Target, a PPOX class probable F420-dependent enzyme from Actinomycetes: MTALPEAARALVDAPEFAVLATGERHQCVMWVGRDGDELFMVTKDFRRQARDVAADPRVSVVLYARDKPQHYARIEGVARLESEGATALMDRLALAYTGAPHVVADPAQETSRVVLRITPDKVAVYGSPR

Starting nanobody, numbered sequentially along the chain: QVQLQESGGGLVQAGGSLRLSCAASGRISSLGEVGWFRQAPGTEREFVAAINVGDGDTYYADSVKGRFTISIDKAKNTVYLQMNSLKPEDTAVYYCAAELPGNYTDDYDYWGQGTQVTVSS

The predicted pose of the binder on its target:
Amino acid sequence: MTALPEAARALVDAPEFAVLATGERHQCVMWVGRDGDELFMVTKDFRRQARDVAADPRVSVVLYARDKPQHYARIEGVARLESEGATALMDRLALAYTGAPHVVADPAQETSRVVLRITPDKVAVYGSPR
Amino acid sequence: QVQLQESGGGLVQAGGSLRLSCAASGRISSLGEVGWFRQAPGTEREFVAAINVGDGDTYYADSVKGRFTISIDKAKNTVYLQMNSLKPEDTAVYYCAAELPGNYTDDYDYWGQGTQVTVSS
Repeated sequence: MTALPEAARALVDAPEFAVLATGERHQCVMWVGRDGDELFMVTKDFRRQARDVAADPRVSVVLYARDKPQHYARIEGVARLESEGATALMDRLALAYTGAPHVVADPAQETSRVVLRITPDKVAVYGSPR
Repeated sequence: QVQLQESGGGLVQAGGSLRLSCAASGRISSLGEVGWFRQAPGTEREFVAAINVGDGDTYYADSVKGRFTISIDKAKNTVYLQMNSLKPEDTAVYYCAAELPGNYTDDYDYWGQGTQVTVSS
């Protein structure tokens, strides 16, 4: 387990958008949060990134400051899938990114919701925040 | 705004086949993913299959792998679900659903009204 440098925590907490890489060549843009120095993302269990993590838990994440993209973090780690608490974490992400809570318009869509919990094992931060 | 309409449901004997169609009112190329879900009475709606419109990647629920095939005809603005080797437990209302690109909630944004599939023993 690798602690996140303060600059990397600031990028997550801003919040900046994350690029998640899974499997051999799959990448997607994700909302990201953290509990301490573990990252979390929320998706559905049938989505490509979740299926990739189930097959190979090694992941990488890039976040960059949207107003200064040369300032960015690259985070490598191991992801695990967790079903418990996924709707609550989606609510936290929605508040952080949109300013409004996650609205459960369709409860059937919550049953497949899953957490990608990422334990960092290598972190690099580039550039200066200011 | 996209409207989705399913068709092709009906009554079929176990071991038989059906092909479902999902016609979109808007351009299907503007969508991220199109999927099929199903719901039997007294159960939760469950995922069946999906196709990514951009790269054609497909994925299936374990219960239908090897029996069902999802495909897309962009020129006809239609997604298909070919259902082979049907079993009585496949009996459900089948819904087509579509996701806009960049949907951070991973929810499907548009839903059809459903088409009934009944598999008799």

All structures and binding effects here are computed, not measured.

## Mutant 1

Y to W at position 59 (CDR2) and Y to N at position 104 (CDR3) leave predicted binding about the same. W59 still lies against target R51 and adds a hydrogen bond to the backbone of target F46. The smaller N104 keeps target W31 but loses F17. These effects may cancel, and the starting design remains the current lead.

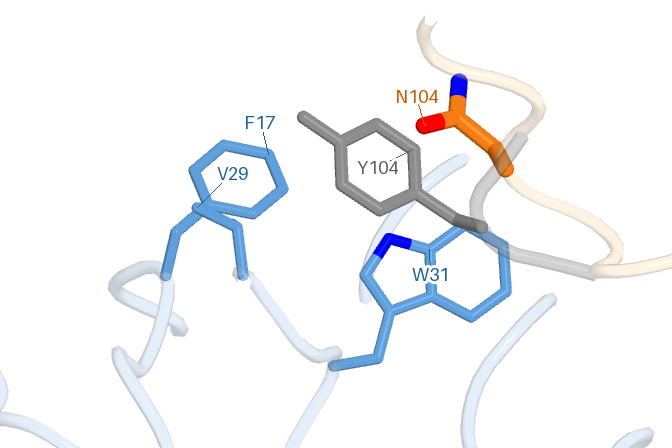
Y to N at position 104, with the old side chain in gray, the new one in orange and target F17, V29 and W31 in blue. The close-ups each come from a single predicted structure, whose polar contacts are dashed; the text counts only contacts that most of the models share.

## Mutant 2

With E to Y at position 99 in CDR3, the model sees no real change. A salt bridge to target R47 gives way to a hydrogen bond and packing with the same arginine, apparently an even trade. The substitution is not kept.

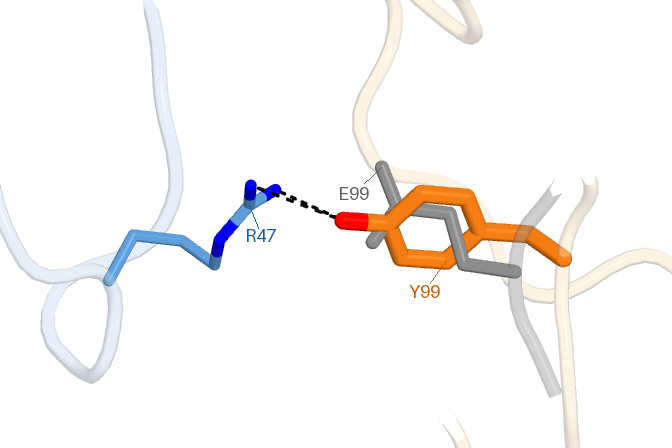
E to Y at position 99, beside target R47.

## Mutant 3

Y to F at position 59 and Y to R at position 108 (CDR3) give a predicted loss. Y108 rested on target F46 and R47 and made a backbone hydrogen bond to Q109, whereas R108 finds no stable partner. The nanobody shifts, and F59 moves from target R51 to R48. A positive charge near target R47 is a plausible cause, though neither substitution is tested alone. Both are dropped.

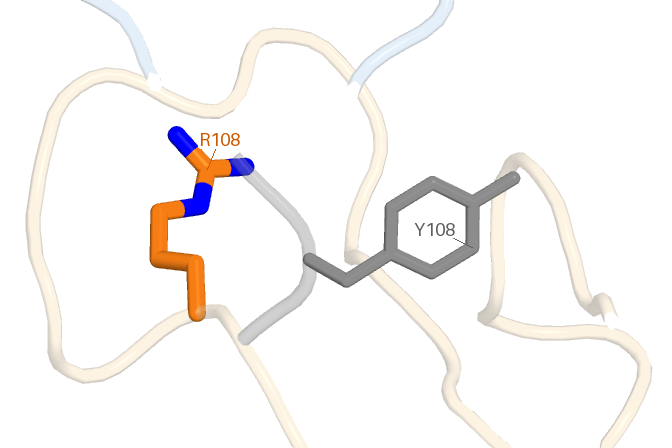
Y to R at position 108, with the old binder laid onto the new pose and no target residue close enough to draw.

## Mutant 4

Y to F at position 104 and T to E at position 105 are predicted to stabilize the complex. Lacking the hydroxyl, F104 adds target V29 and M30 to its contacts with F17 and W31, a largely nonpolar patch. E105 retains target M90 and the backbone hydrogen bond to R113, while reaching W31 and hydrogen bonding to H102. Either substitution could account for the gain, which comes despite lost salt bridges to target K44 and R48. This becomes the current lead.

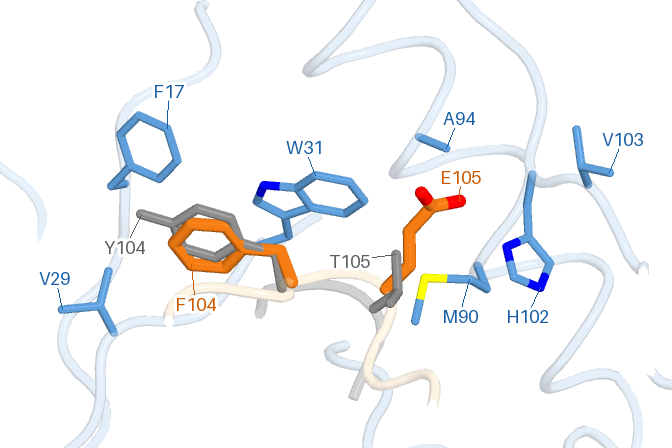
Y to F at position 104 and T to E at position 105, among target F17, V29, W31, M90 and H102.

## Mutant 5

After D to Q at position 106 and Y to S at position 108, the nanobody is less likely to bind, by the model. Binder D106 made hydrogen bonds to target T43 and K44 and a salt bridge to R47. In the altered pose, Q106 sits against target W31 and M90, which binder E105 loses, and the small S108 holds no lasting contact. The current lead stands.

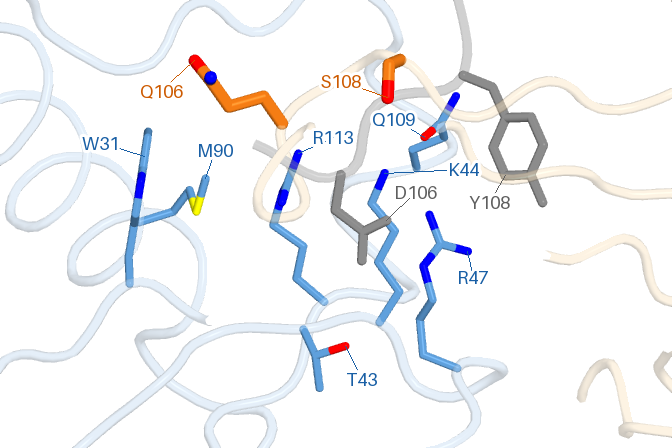
D to Q at position 106 and Y to S at position 108, near target W31, T43, K44, R47 and M90.

## Mutant 6

D to W at position 106 brings a predicted gain. The salt bridge to target R47 goes, but the indole spreads across target C28, M30, T43, R47 and Q49, with backbone hydrogen bonds to K44 and R47. Binder D57 and D107 also recover their salt bridges to target R48 and K44. Filling this site seems to be worth more than pairing a charge. W106 joins the current lead.

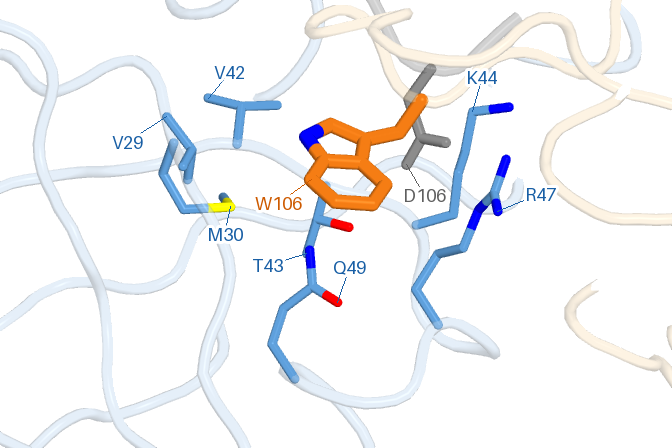
D to W at position 106, among target M30, T43, K44, R47 and Q49.

## Mutant 7

D to Q at position 107 and Y to R at position 108 are predicted to destabilize the complex severely. Binder D107 paired with target K44 and R113, and the neutral Q107 keeps neither. R108 gives up target F46, R47 and Q109 and only grazes A105 as the pose moves. Removing an acid and adding a base probably suits this basic surface poorly. Neither is kept.

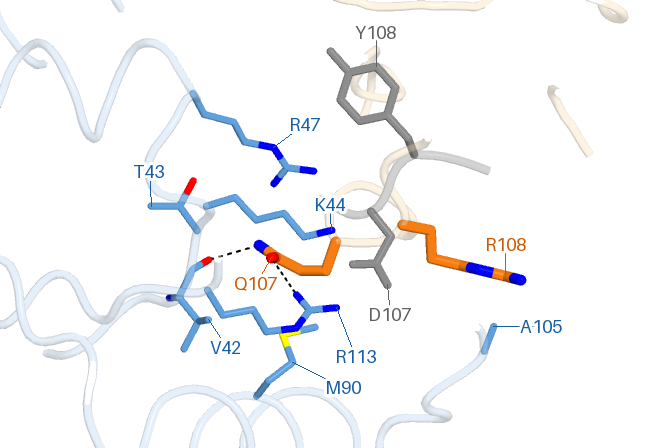
D to Q at position 107 and Y to R at position 108, near target K44, R47, A105 and R113.

## Mutant 8

A predicted loss follows W to D at position 106 and D to Y at position 107. Binder D106 regains its salt bridge to target R47 but lacks the broad packing of tryptophan. Y107 lies against target H102, A105, D106 and Q109, with hydrogen bonds to the target backbone, but forfeits the salt bridges to K44 and R113. The new contacts apparently fail to compensate, so the current lead stays.

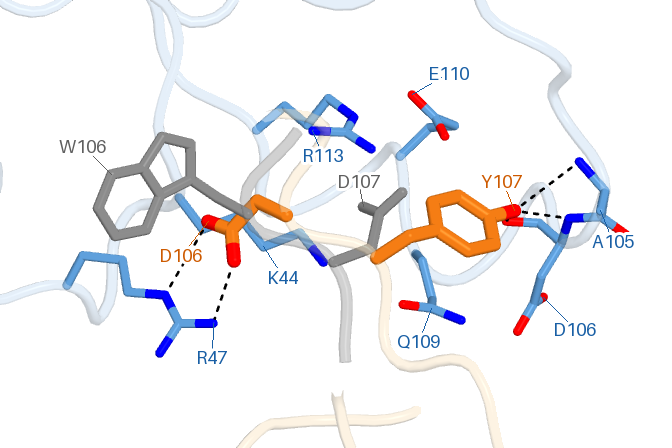
W to D at position 106 and D to Y at position 107, near target K44, R47, A105, D106, Q109 and R113.

## Mutant 9

Y to W at position 59 with F to V at position 104 makes binding less likely in the model. W59 meets target R51 as tyrosine did, while the short V104 keeps only target W31, losing F17 and V29. Lost packing may be responsible, although N104 also touched only W31 and carried no net penalty in mutant 1, on a different background. Both substitutions are discarded.

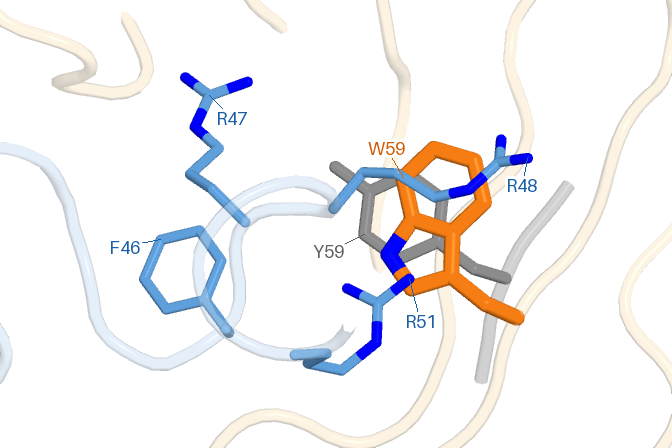
Y to W at position 59, beside target F46, R47, R48 and R51.

## Mutant 10

E to D at position 99 and Y to F at position 108 yield a predicted gain. D99 preserves the salt bridge to target R47, and F108 preserves the packing on target F46 and R47 and the backbone hydrogen bond to Q109. The unchanged contacts do not explain the improvement. Both substitutions enter the current lead.

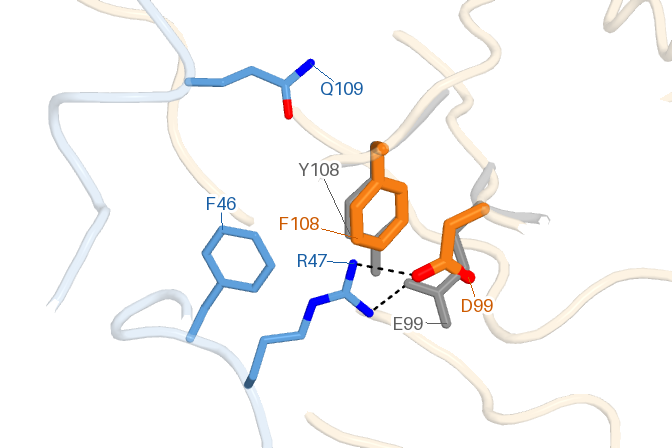
E to D at position 99 and Y to F at position 108, near target F46, R47 and Q109.

## Mutant 11

The model expects F to L at position 104 and W to D at position 106 to destabilize the complex. L104 reaches the same target residues as phenylalanine: F17, V29 and W31. Binder D106 restores polar bonds to target T43, K44 and R47 but abandons M30 and Q49, making position 106 the likelier cause. The current lead is unchanged.

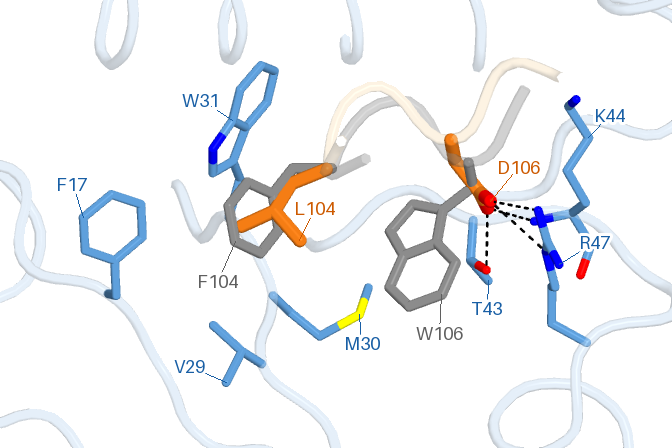
F to L at position 104 and W to D at position 106, among target F17, V29, M30, W31, T43, K44 and R47.

## Mutant 12

On its own, W to D at position 106 is a predicted loss. Aspartate again makes hydrogen bonds to target T43 and K44 and a salt bridge to R47, at the cost of packing on M30 and Q49. This mirrors mutant 6 and suggests that the reversion could explain mutant 11 without any harm from leucine. W106 stays.

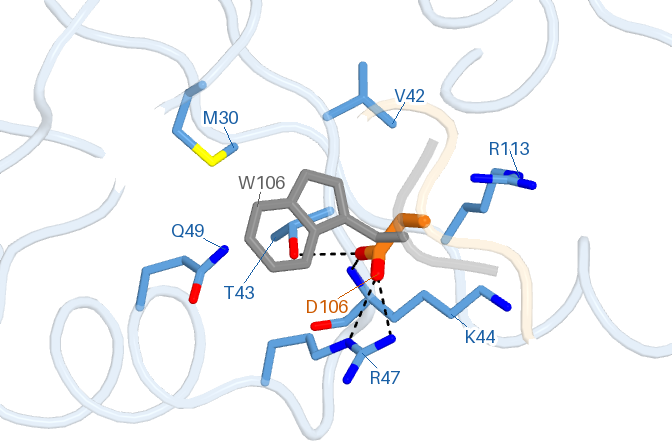
W to D at position 106, among target M30, T43, K44, R47 and Q49.

## Mutant 13

D to Q at position 57 (CDR2) and F to L at position 108 cause a large predicted loss. D57 formed a salt bridge with target R48, and F108 covered target F46 and R47. The model cannot place this mutant reliably, so there are no new contacts to interpret and neither substitution can be singled out. Both are set aside.

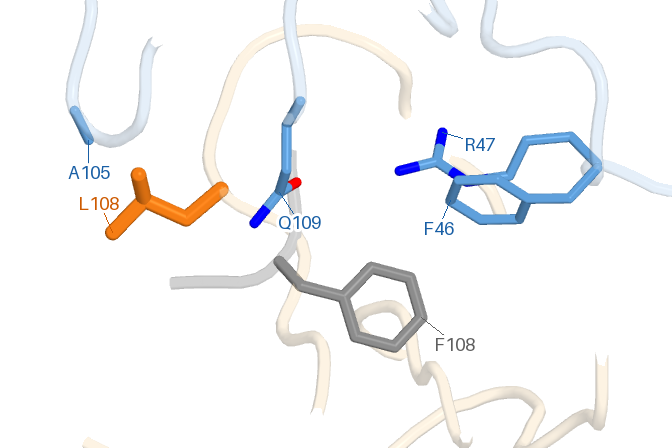
F to L at position 108, near target F46, R47, A105 and Q109.

## Mutant 14

D to Y at position 107 alone leaves the nanobody far less likely to bind, by the model. The salt bridges to target K44 and R113 vanish, and tyrosine only brushes these and nearby residues. Binder F37 also loses target F46, and binder E105 loses M90. The acid appears to anchor the loop despite its closeness to target E110, so D107 is retained.

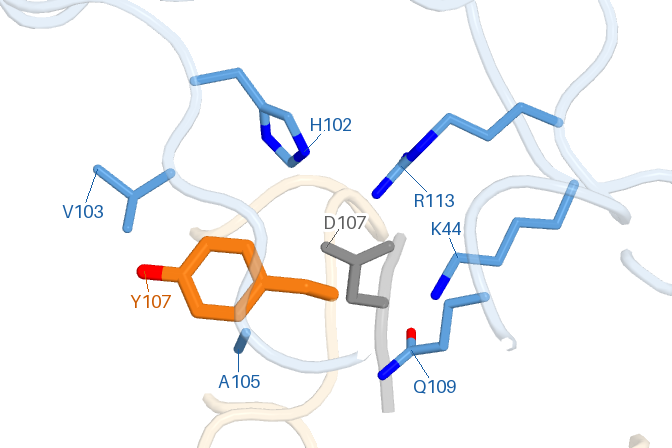
D to Y at position 107, near target K44, H102, A105, Q109 and R113.

## Mutant 15

G to A at position 54 and D to Y at position 57, both in CDR2, are predicted to stabilize the complex. Neither residue at position 54 makes a persistent target contact. Y57 replaces the salt bridge to target R48 with packing, as an aromatic ring can do against arginine. That may underlie the gain, but an effect of A54 on loop shape cannot be excluded. Both are kept.

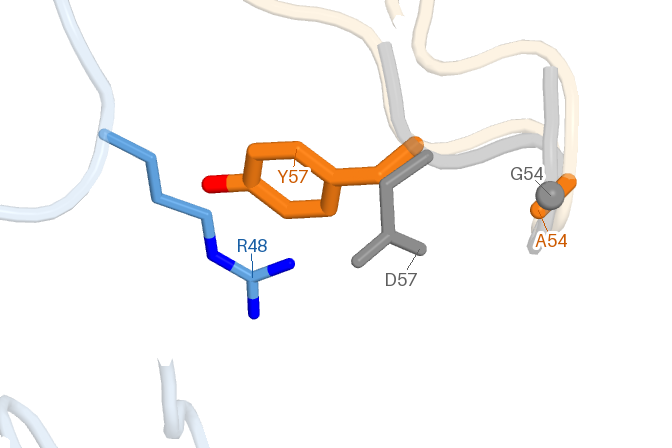
G to A at position 54 and D to Y at position 57, with target R48.

## Overall lead

Mutant 15 is the best design, with a confidently modelled interface and far better predicted binding than the start. It carries A54, Y57, D99, F104, E105, W106 and F108.

Final sequence: QVQLQESGGGLVQAGGSLRLSCAASGRISSLGEVGWFRQAPGTEREFVAAINVADGYTYYADSVKGRFTISIDKAKNTVYLQMNSLKPEDTAVYYCAADLPGNFEWDFDYWGQGTQVTVSS

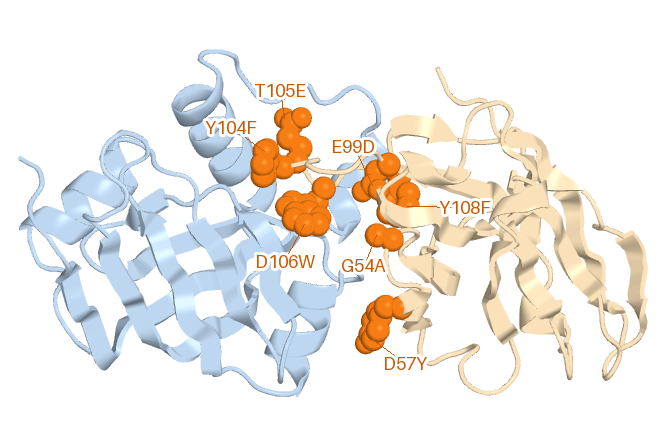
The final complex, with the target in pale blue, the binder in pale orange and side chains that differ from the start as orange spheres.

## What the predictions favor

Binder positions 104 to 108 carry most of the interface. The clearest preferences, each supported by single substitutions, are tryptophan at 106, spanning target M30, T43, R47 and Q49, and aspartate at 107, paired with target K44 and R113.

Evidence from paired substitutions favors phenylalanine at 104 on target F17, V29 and W31, glutamate at 105 reaching target H102, and an aromatic ring at 108 against target F46 and R47. Around this core, binder E33 and D99 pair with target R47, binder Y57 and Y59 lie against target R48 and R51, and framework F37 and F47 cover target F46.

The predictions argue against returning position 106 to aspartate or removing the acid at 107. Every mutant with arginine, serine or leucine at 108 also fares worse, though always alongside a second substitution. A salt bridge is not automatically the better contact on this basic surface: the model favors charge at 107 but broad aromatic packing at 106.